Designing a minibinder for a SpoIIAA-like protein from Pontibacter

The target is a SpoIIAA-like protein from the bacterium Pontibacter, or possibly one domain of it. The site spans its N-terminal strands, an adjoining loop and the end of a helix, and the binder is a 73-residue miniprotein that faces it with a beta sheet.

Target sequence: MLLHRDGLIELNYDPATDILSVSWPDINIYSRTQITYSFAKLREVIAFYDIKKLLIDSRFNQVLIDEEAYSELIRELHGNLRSTRLAMTARLGSLTKLREEKAKQHAKQLIDELKPSFAFRNFDDAGMALQWLKAG

Starting binder: NNKEVLYIKEEYGGVINAIIVAKLEDDTYRLILVIKVLEKNKKLTITRPGLTKEELEKILKYVDDLIEYAKSL

Computed backbone of the complex, before any changes:
């Protein structure tokens, strides 16, 4: 079911599994203001419905800002998510996407620095990501 | 797919109530009920898997009582 839609993201919730799914947006200098709004909405939806499980689909998006600027956006999002009861986040990437190994390592490095209240894992298979989320 | 889903979200009298119902593969229901009292910044959340249709309908009959309970927190 669709809980939120804007110009960058759609938040699709499966209440049978308590999994919220988002296709990660393209991030560039033209989308930065809208990204802040979309991330605030993601936090609001998770907090309001007490959602425990998040699937981030990063298979088709591009990040076209420098790594430090992107890391700052993600640190703010994870800081906001500490006020929720989110327990698990799965990141779904594509093995065929350019720079996917760097993206996995960057996501892991951010998690190691942030020590979030939720468990985090990278996946390259949608079935395995969903299996992990359903098992918790 | 063929899962039945109910979604109601209402704001009235300084209260937001939201109801989500999902039918599971084993023919049970999961209920997500959220009651937020805006002036007190208080929220009551009820998440119940494994409900029969009869149990679900019983809980939904008490929503007004649950709203009053949330106001007292």
């Amino acid at each position: 079911m669709l809980l939120h839609r804007d110009g960058l993201i759609e938040l699709n919730y499966d209440p049978a599994t308590d999994i919220l799914s988002v296709s990660w947006p393209d991030i560039n200098i033209y989308s930065r203001t809208q990204i802040t709004y979309s991330f605030a909405k993601l936090r609001e939806v998770i907090a309001f419905y007490d959602i425990k499980k998040l699937l981030i689909d990063s298979r088709f998006n591009q990040v076209l800002i420098d790594e430090e600027a992107y890391s700052e956006l993600i640190r703010e999002l994870h800081g906001n998510l500490r006020s929720t009861r989110l327990a698990m986040t799965a990141r779904l990437g594509s093995l065929t996407k350019l720079r996917e190994e760097k993206a996995k390592q960057h996501a892991k490095q951010l998690i190691d620095e942030l020590k979030p209240s939720f468990a985090f894992r990278n996946f390259d298979d949608a079935g395995m990501a969903l299996q992990w989320l359903k098992a918790g | 797919n063929n899962k039945e889903v109910l979604y109601i979200k209402e704001e009235y009298g300084g209260v937001i109530n939201a109801i989500i119902v999902a039918k599971l593969e084993d023919d049970t229901y999961r209920l997500i009920l959220v009651i937020k009292v805006l002036e007190k910044n208080k929220k009551l959340t009820i998440t119940r898997p494994g409900l029969t249709k009869e149990e679900l309908e019983k809980i939904l009959k008490y929503v007004d009582d649950l709203i009053e309970y949330a106001k007292s927190l």

On the target, Met1, Leu3, Tyr13, Pro15 and Ala16 offer largely nonpolar surface, while the helix presents Ala47 and the aromatic Phe48 and Tyr49, followed by Asp50. Nothing here is measured: every structure and outcome comes from a prediction model. Each mutant carries one or more replacements in the binder and is compared with the parent sequence, the best design up to that point.

Val5Phe is predicted to leave binding about unchanged. This position on the binder's first strand touches the target's Met1 with either side chain. An aromatic ring is a reasonable partner for methionine, but the extra bulk finds nothing new to touch.

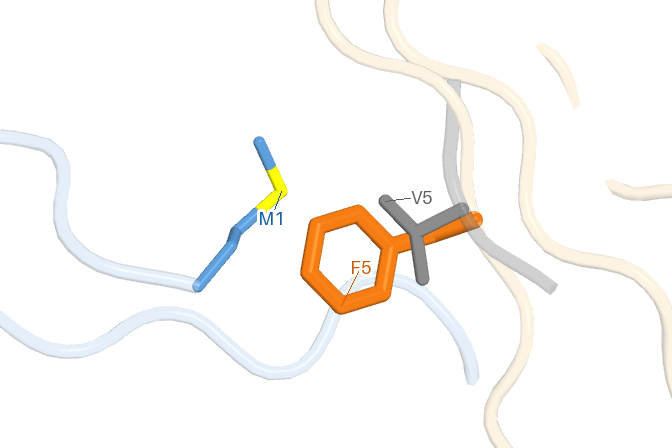
Val5Phe beside the target's Met1, with the old side chain in gray, the new one in orange and target residues in blue. The close-ups each come from a single predicted structure, whose polar contacts are dashed; the text follows the consensus of the predictions, so the two can differ.

Leu24Phe + Lys43Glu + Thr45Gly is strongly disfavored by the calculation. In the parent, Leu24 rests on the target's Ala16, Lys43 hydrogen bonds to the backbone of its Ala47, and Thr45 meets its Asp50. The mutant has no reliable placement. Glutamate cannot donate that hydrogen bond and glycine tends to weaken a strand, though the blame cannot be divided.

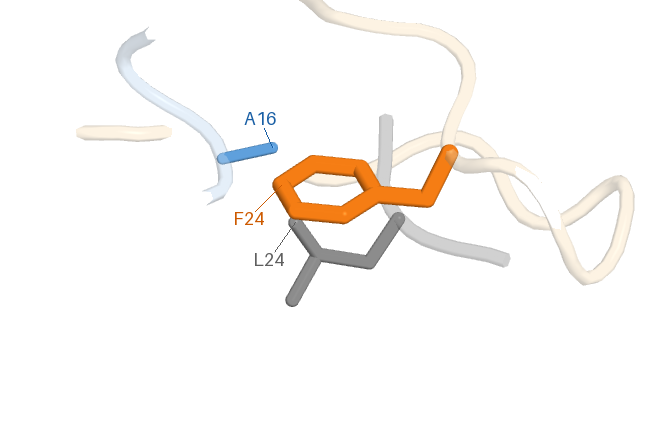
Leu24Phe near the target's Ala16, overlaid on the parent's pose.

Lys43Ile is predicted to impair binding. Isoleucine suits a strand such as the binder's fourth, but it cannot reproduce lysine's hydrogen bond to the target's Ala47 backbone. The model becomes unsure where the binder sits, so that bond may help position this parent.

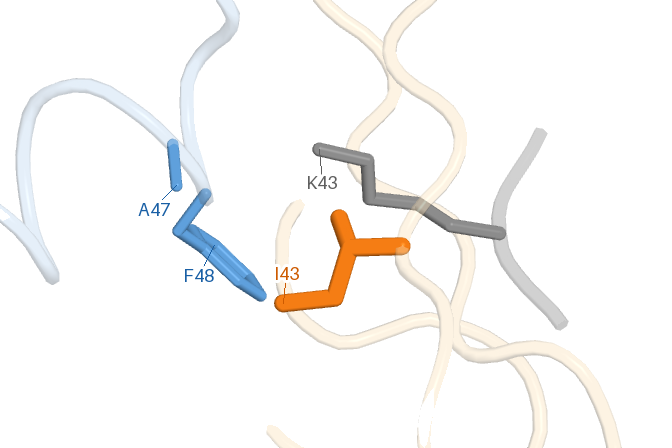
Lys43Ile near the target's Ala47 and Phe48, overlaid on the parent's pose.

Lys3Arg + Ala22Leu + Leu24Thr is predicted to bind much more weakly. All three original residues touch the target's Ala16, and Ala22 also meets its Pro15. Leucine may crowd this loop while threonine covers less of it, but with the docking uncertain, neither idea can be checked.

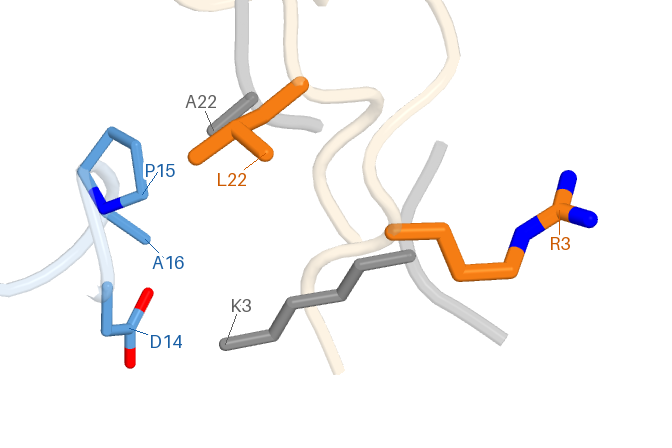
Ala22Leu and Lys3Arg by the target's Asp14, Pro15 and Ala16.

Val5Glu + Ile20Leu + Leu24Glu is expected to reduce affinity sharply, and no convincing complex emerges. Val5 and Leu24 cover the target's Met1 and Ala16, nonpolar partners that offer a carboxylate little compensation for lost water. Ile20, on the second strand, nestles among the target's Met1, Tyr13, Pro15 and Tyr49, where even an isomer might fit differently.

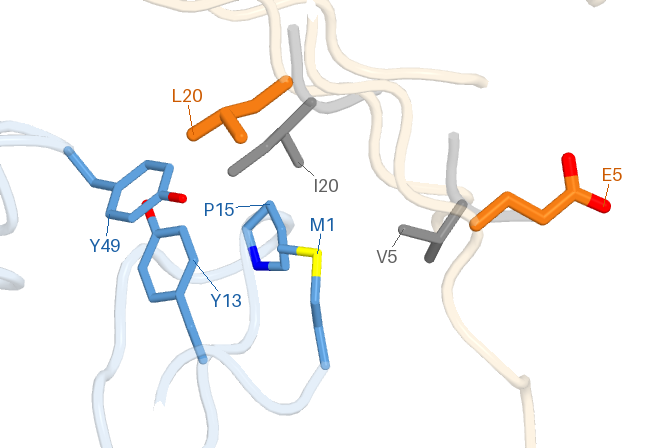
Ile20Leu and Val5Glu with the target's Met1, Tyr13, Pro15 and Tyr49.

Val5Phe + Val34Ala + Pro49Lys is predicted to bind more tightly and becomes the parent sequence. Phe5 now reaches the target's Pro15 as well as Met1, and the smaller Ala34 keeps valine's contact with the target's Phe48. The binder's position 49 makes no lasting contact before or after, although removing proline may help its strand form.

Elsewhere, binder Tyr7 picks up target Leu3, binder Ala18 picks up target Tyr49, and binder Arg30 hydrogen bonds to target Tyr13. The binder's Lys9 and Ala22 let go of the target's Phe48 and Ala16, respectively. The sheet seems to settle differently. Since Val5Phe alone made no difference, the gain probably needs at least one of its companions.

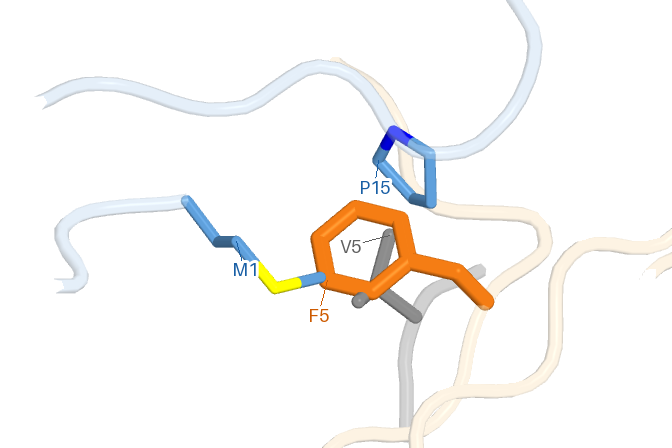
Val5Phe with the target's Met1 and Pro15.

Ala22Glu + Ile32Arg + Ala34Ile is predicted to bind far worse. In the parent, Ala22 lies against the target's Pro15, Ile32 against its Tyr13 and Tyr49, and Ala34 against its Phe48. Putting charges and added bulk into this hydrophobic layer plausibly explains why the model finds no dependable arrangement.

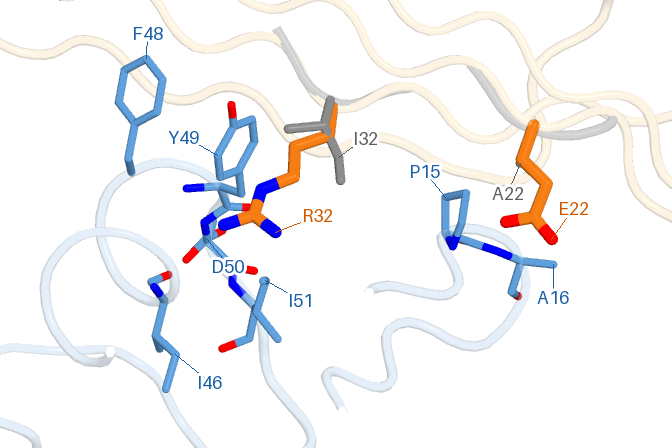
Ile32Arg and Ala22Glu, overlaid on the parent's pose, near target residues including Pro15, Phe48, Tyr49 and Asp50.

Lys36Ile is heavily disfavored by the calculation. Both side chains, on the third strand, touch the target's Phe48, so the contacts do not explain the drop. Perhaps lysine's flexible stem can lie along the ring with its charge in water, which a short, branched residue cannot imitate.

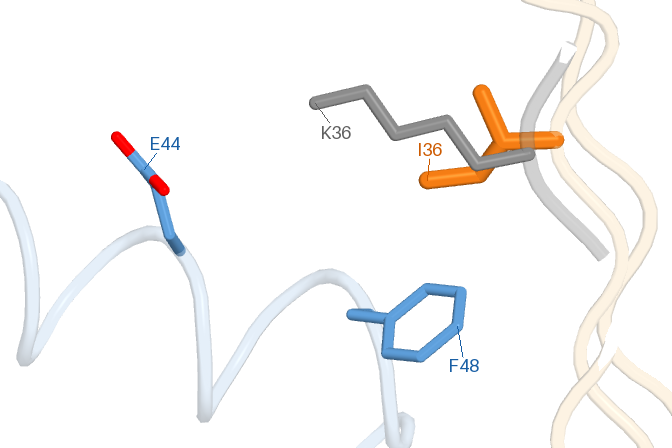
Lys36Ile with the target's Glu44 and Phe48.

Lys43Ile, tried on the current parent, is predicted to improve binding and is carried forward. Here lysine only grazes the target's Ala47, whereas isoleucine settles against its Phe48. The hydrogen bond from binder Arg30 to target Tyr13 disappears. The same replacement was disfavored earlier, when lysine had a hydrogen bond to lose. With that bond already gone, nonpolar contact with the ring seems the better use of the position.

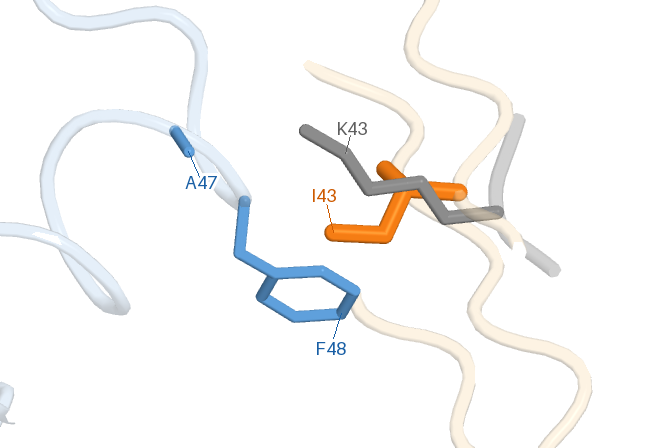
Lys43Ile with the target's Ala47 and Phe48.

Ile32Thr + Leu38Lys + Thr47Ile is expected to reduce affinity greatly, leaving the binding mode unresolved. In the parent, Leu38 sits in a loop with no regular target contact, and Thr47 touches the target's Asp50. Ile32 meets the target's Tyr13 and Tyr49, and a smaller, polar threonine would probably cover those rings less well.

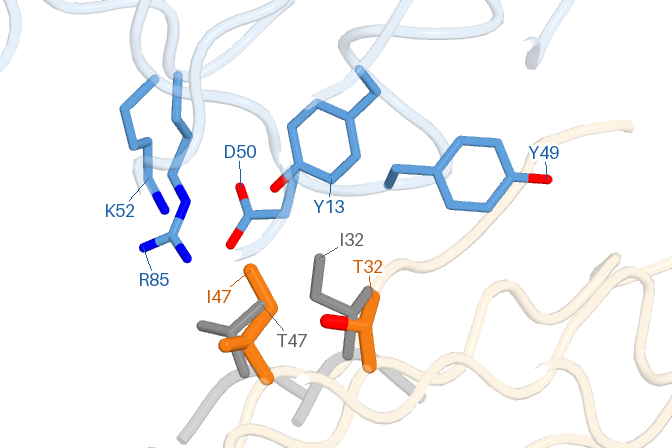
Ile32Thr and Thr47Ile, overlaid on the parent's pose, near the target's Tyr13, Tyr49, Asp50, Lys52 and Arg85.

Tyr7Leu + Ala18Ile + Arg30Leu is predicted to impair binding severely, and the model cannot place the mutant with confidence. Tyr7 lies across the target's Met1, Leu3 and Tyr49 and hydrogen bonds to the last, while Arg30 bonds to the backbone of its Pro15. Leucine side chains can make neither bond. Isoleucine may also be too large where Ala18 meets the target's Phe48 and Tyr49.

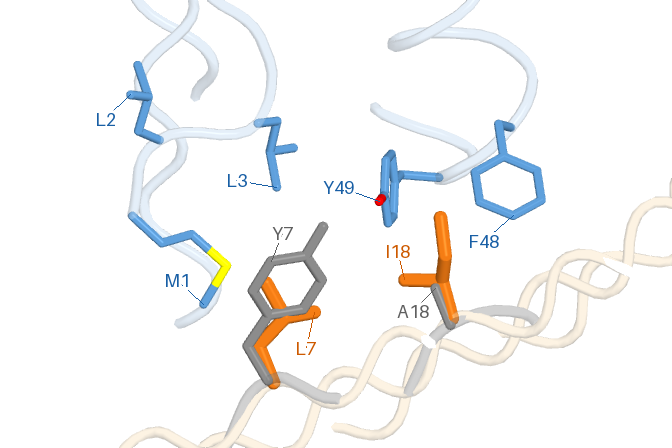
Tyr7Leu and Ala18Ile, overlaid on the parent's pose, with the target's Met1, Leu3, Phe48 and Tyr49.

Tyr7Leu + Ala34Met + Lys36Arg is predicted to bind much worse, again without a trustworthy pose. Tyrosine's ring and hydroxyl are lost, and two neighbors of the target's Phe48 grow larger. The shared Tyr7Leu is a suspect, but it is not tested alone.

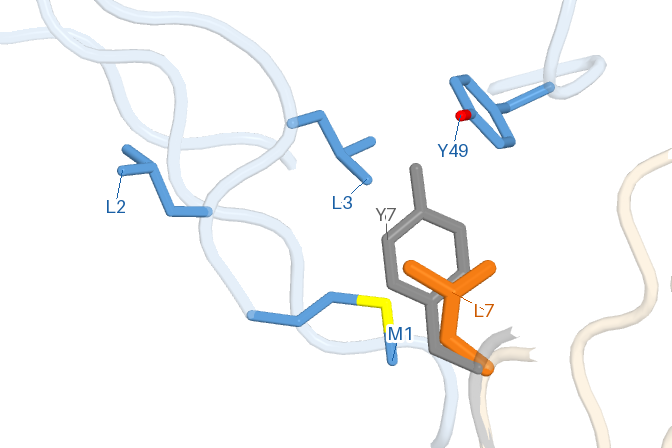
Tyr7Leu with the target's Met1, Leu2, Leu3 and Tyr49.

Ile20Tyr is predicted to bind far more weakly. This lone replacement is enough to leave the docking in doubt. Isoleucine fills the space among the target's Met1, Tyr13, Pro15 and Tyr49, and a long, rigid ring with a polar tip probably cannot fit there.

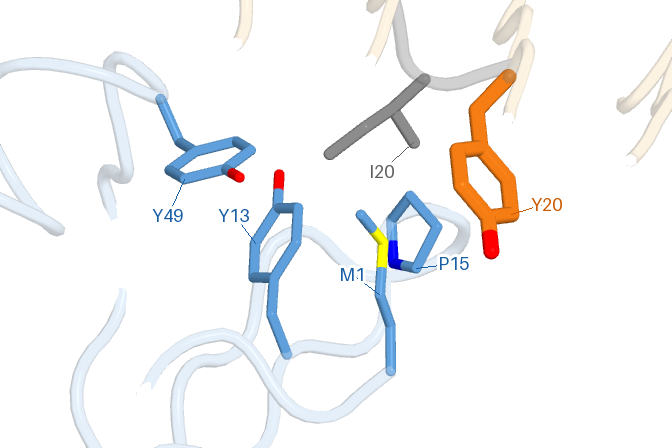
Ile20Tyr among the target's Met1, Tyr13, Pro15 and Tyr49.

Glu10Lys + Thr47Ile + Arg48Lys is favored by the calculation and becomes the parent sequence. Ile47 touches the target's Asp50 just as threonine did, and binder positions 10 and 48 have no persistent target contact either way. The new contacts arise elsewhere: Arg30 hydrogen bonds to the target's Ala16 backbone, and Thr45 reaches its Tyr49. The effect may be indirect, and no single replacement can claim it. Thr47Ile is evidently tolerated here, so it is less likely to have caused the earlier loss.

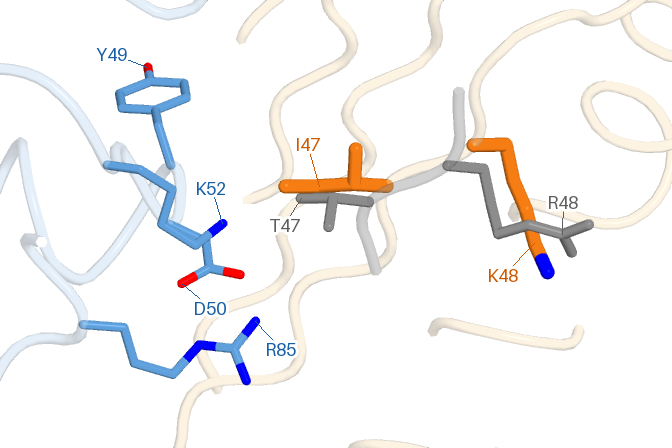
Thr47Ile and Arg48Lys near the target's Tyr49, Asp50, Lys52 and Arg85.

Asn17Thr + Asp27Gly + Leu38Lys is expected to have little effect on affinity, and the parent stays. None of these positions holds a contact with the target, before or after. With Leu38Lys also tolerated, suspicion for the loss with Ile32Thr + Leu38Lys + Thr47Ile falls mainly on Ile32Thr.

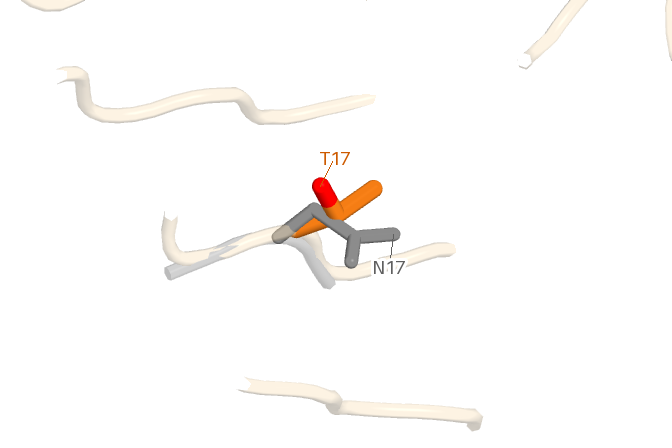
Asn17Thr, with no target residue close enough to be drawn.

Lys9Leu is predicted to bind about as well as the parent and is not kept. Lysine and leucine both merely brush the target's Tyr49, so a greasier side chain apparently has little to bury here.

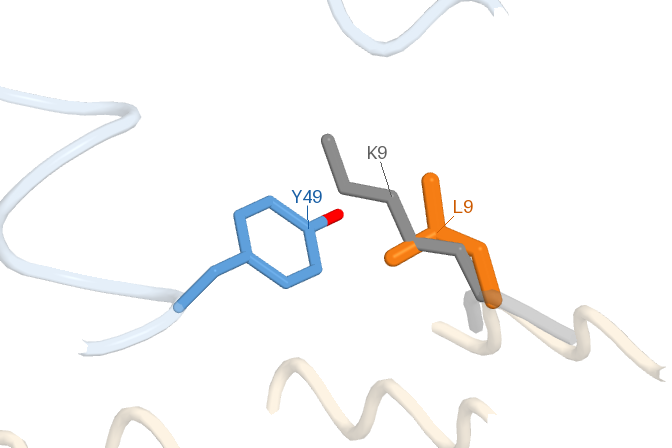
Lys9Leu near the target's Tyr49.

Ile16Met + Ile20Thr + Ile35Val is expected to reduce affinity substantially, with no well-defined complex. In the parent, Ile16 leans on the target's Phe48, which Ile35 only skims. Threonine would underfill the space around Ile20 and bring a hydroxyl into it, a plausible cause that is not isolated here.

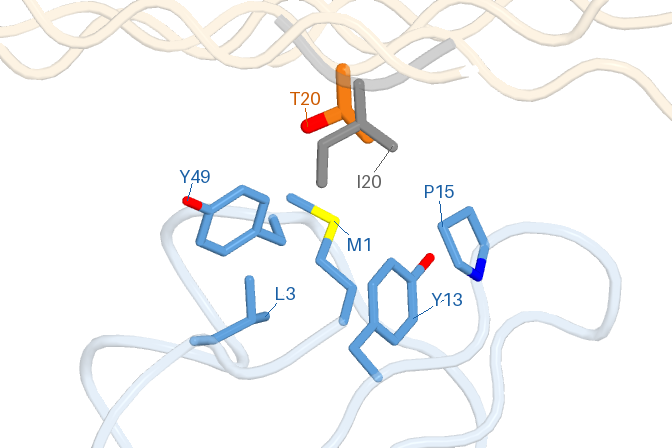
Ile20Thr with the target's Met1, Leu3, Tyr13, Pro15 and Tyr49.

Ile16Glu + Ile32Val + Ala34Ile is strongly disfavored by the calculation, and its placement is unreliable. It puts a charge and extra bulk where Ile16 and Ala34 meet the target's Phe48, and trims the residue covering its Tyr13 and Tyr49. Any of these could disturb the fit.

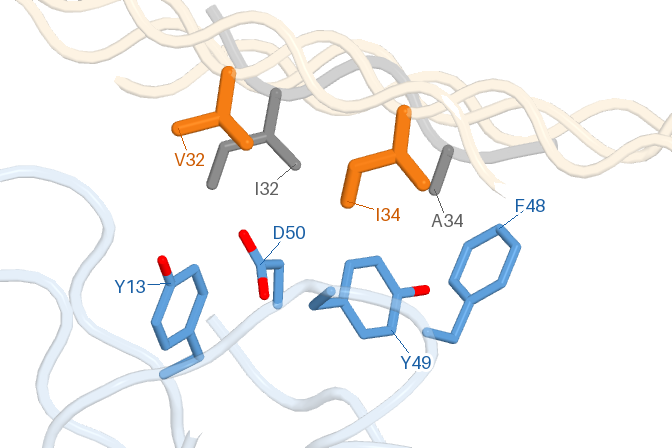
Ala34Ile and Ile32Val with the target's Tyr13, Phe48, Tyr49 and Asp50.

The best design overall is therefore the starting binder with Val5Phe + Glu10Lys + Val34Ala + Lys43Ile + Thr47Ile + Arg48Lys + Pro49Lys. It is predicted to bind far better than the start, and the model is confident in its interface.

Final binder: NNKEFLYIKKEYGGVINAIIVAKLEDDTYRLILAIKVLEKNKILTIIKKGLTKEELEKILKYVDDLIEYAKSL

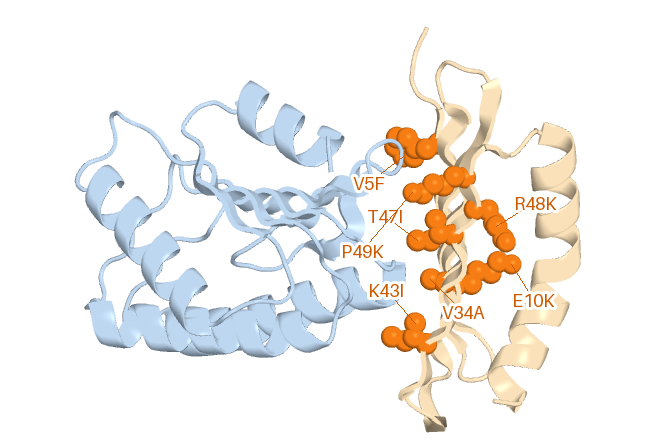
The final complex, with the target in pale blue, the binder in pale orange and side chains that differ from the start as orange spheres.

The predictions favor a closely fitted, mostly nonpolar sheet against this target. Around the target's Phe48 and Tyr49, that means small alanines at binder positions 18 and 34, isoleucines at 16 and 32, and the long lysine at 36. Isoleucine at 43 is preferred in the background where lysine has lost its hydrogen bond. The binder's Ile20 fills the space by the target's Met1, Tyr13 and Pro15, flanked by Phe5, Ala22 and Leu24. Polar anchors come from Tyr7, bonded to the target's Tyr49, and from Arg30 and Thr45, bonded to its backbone, while Ile47 borders its Asp50.

The clearest things to avoid, each disfavored alone, are tyrosine at binder position 20 and isoleucine at 36. Combined replacements also argue, less directly, against charged or polar residues in the hydrophobic layer, bulk at 18, 22 and 34, and the loss of Tyr7. Peripheral positions such as 9, 17, 27 and 38 appear free to vary, with little predicted gain.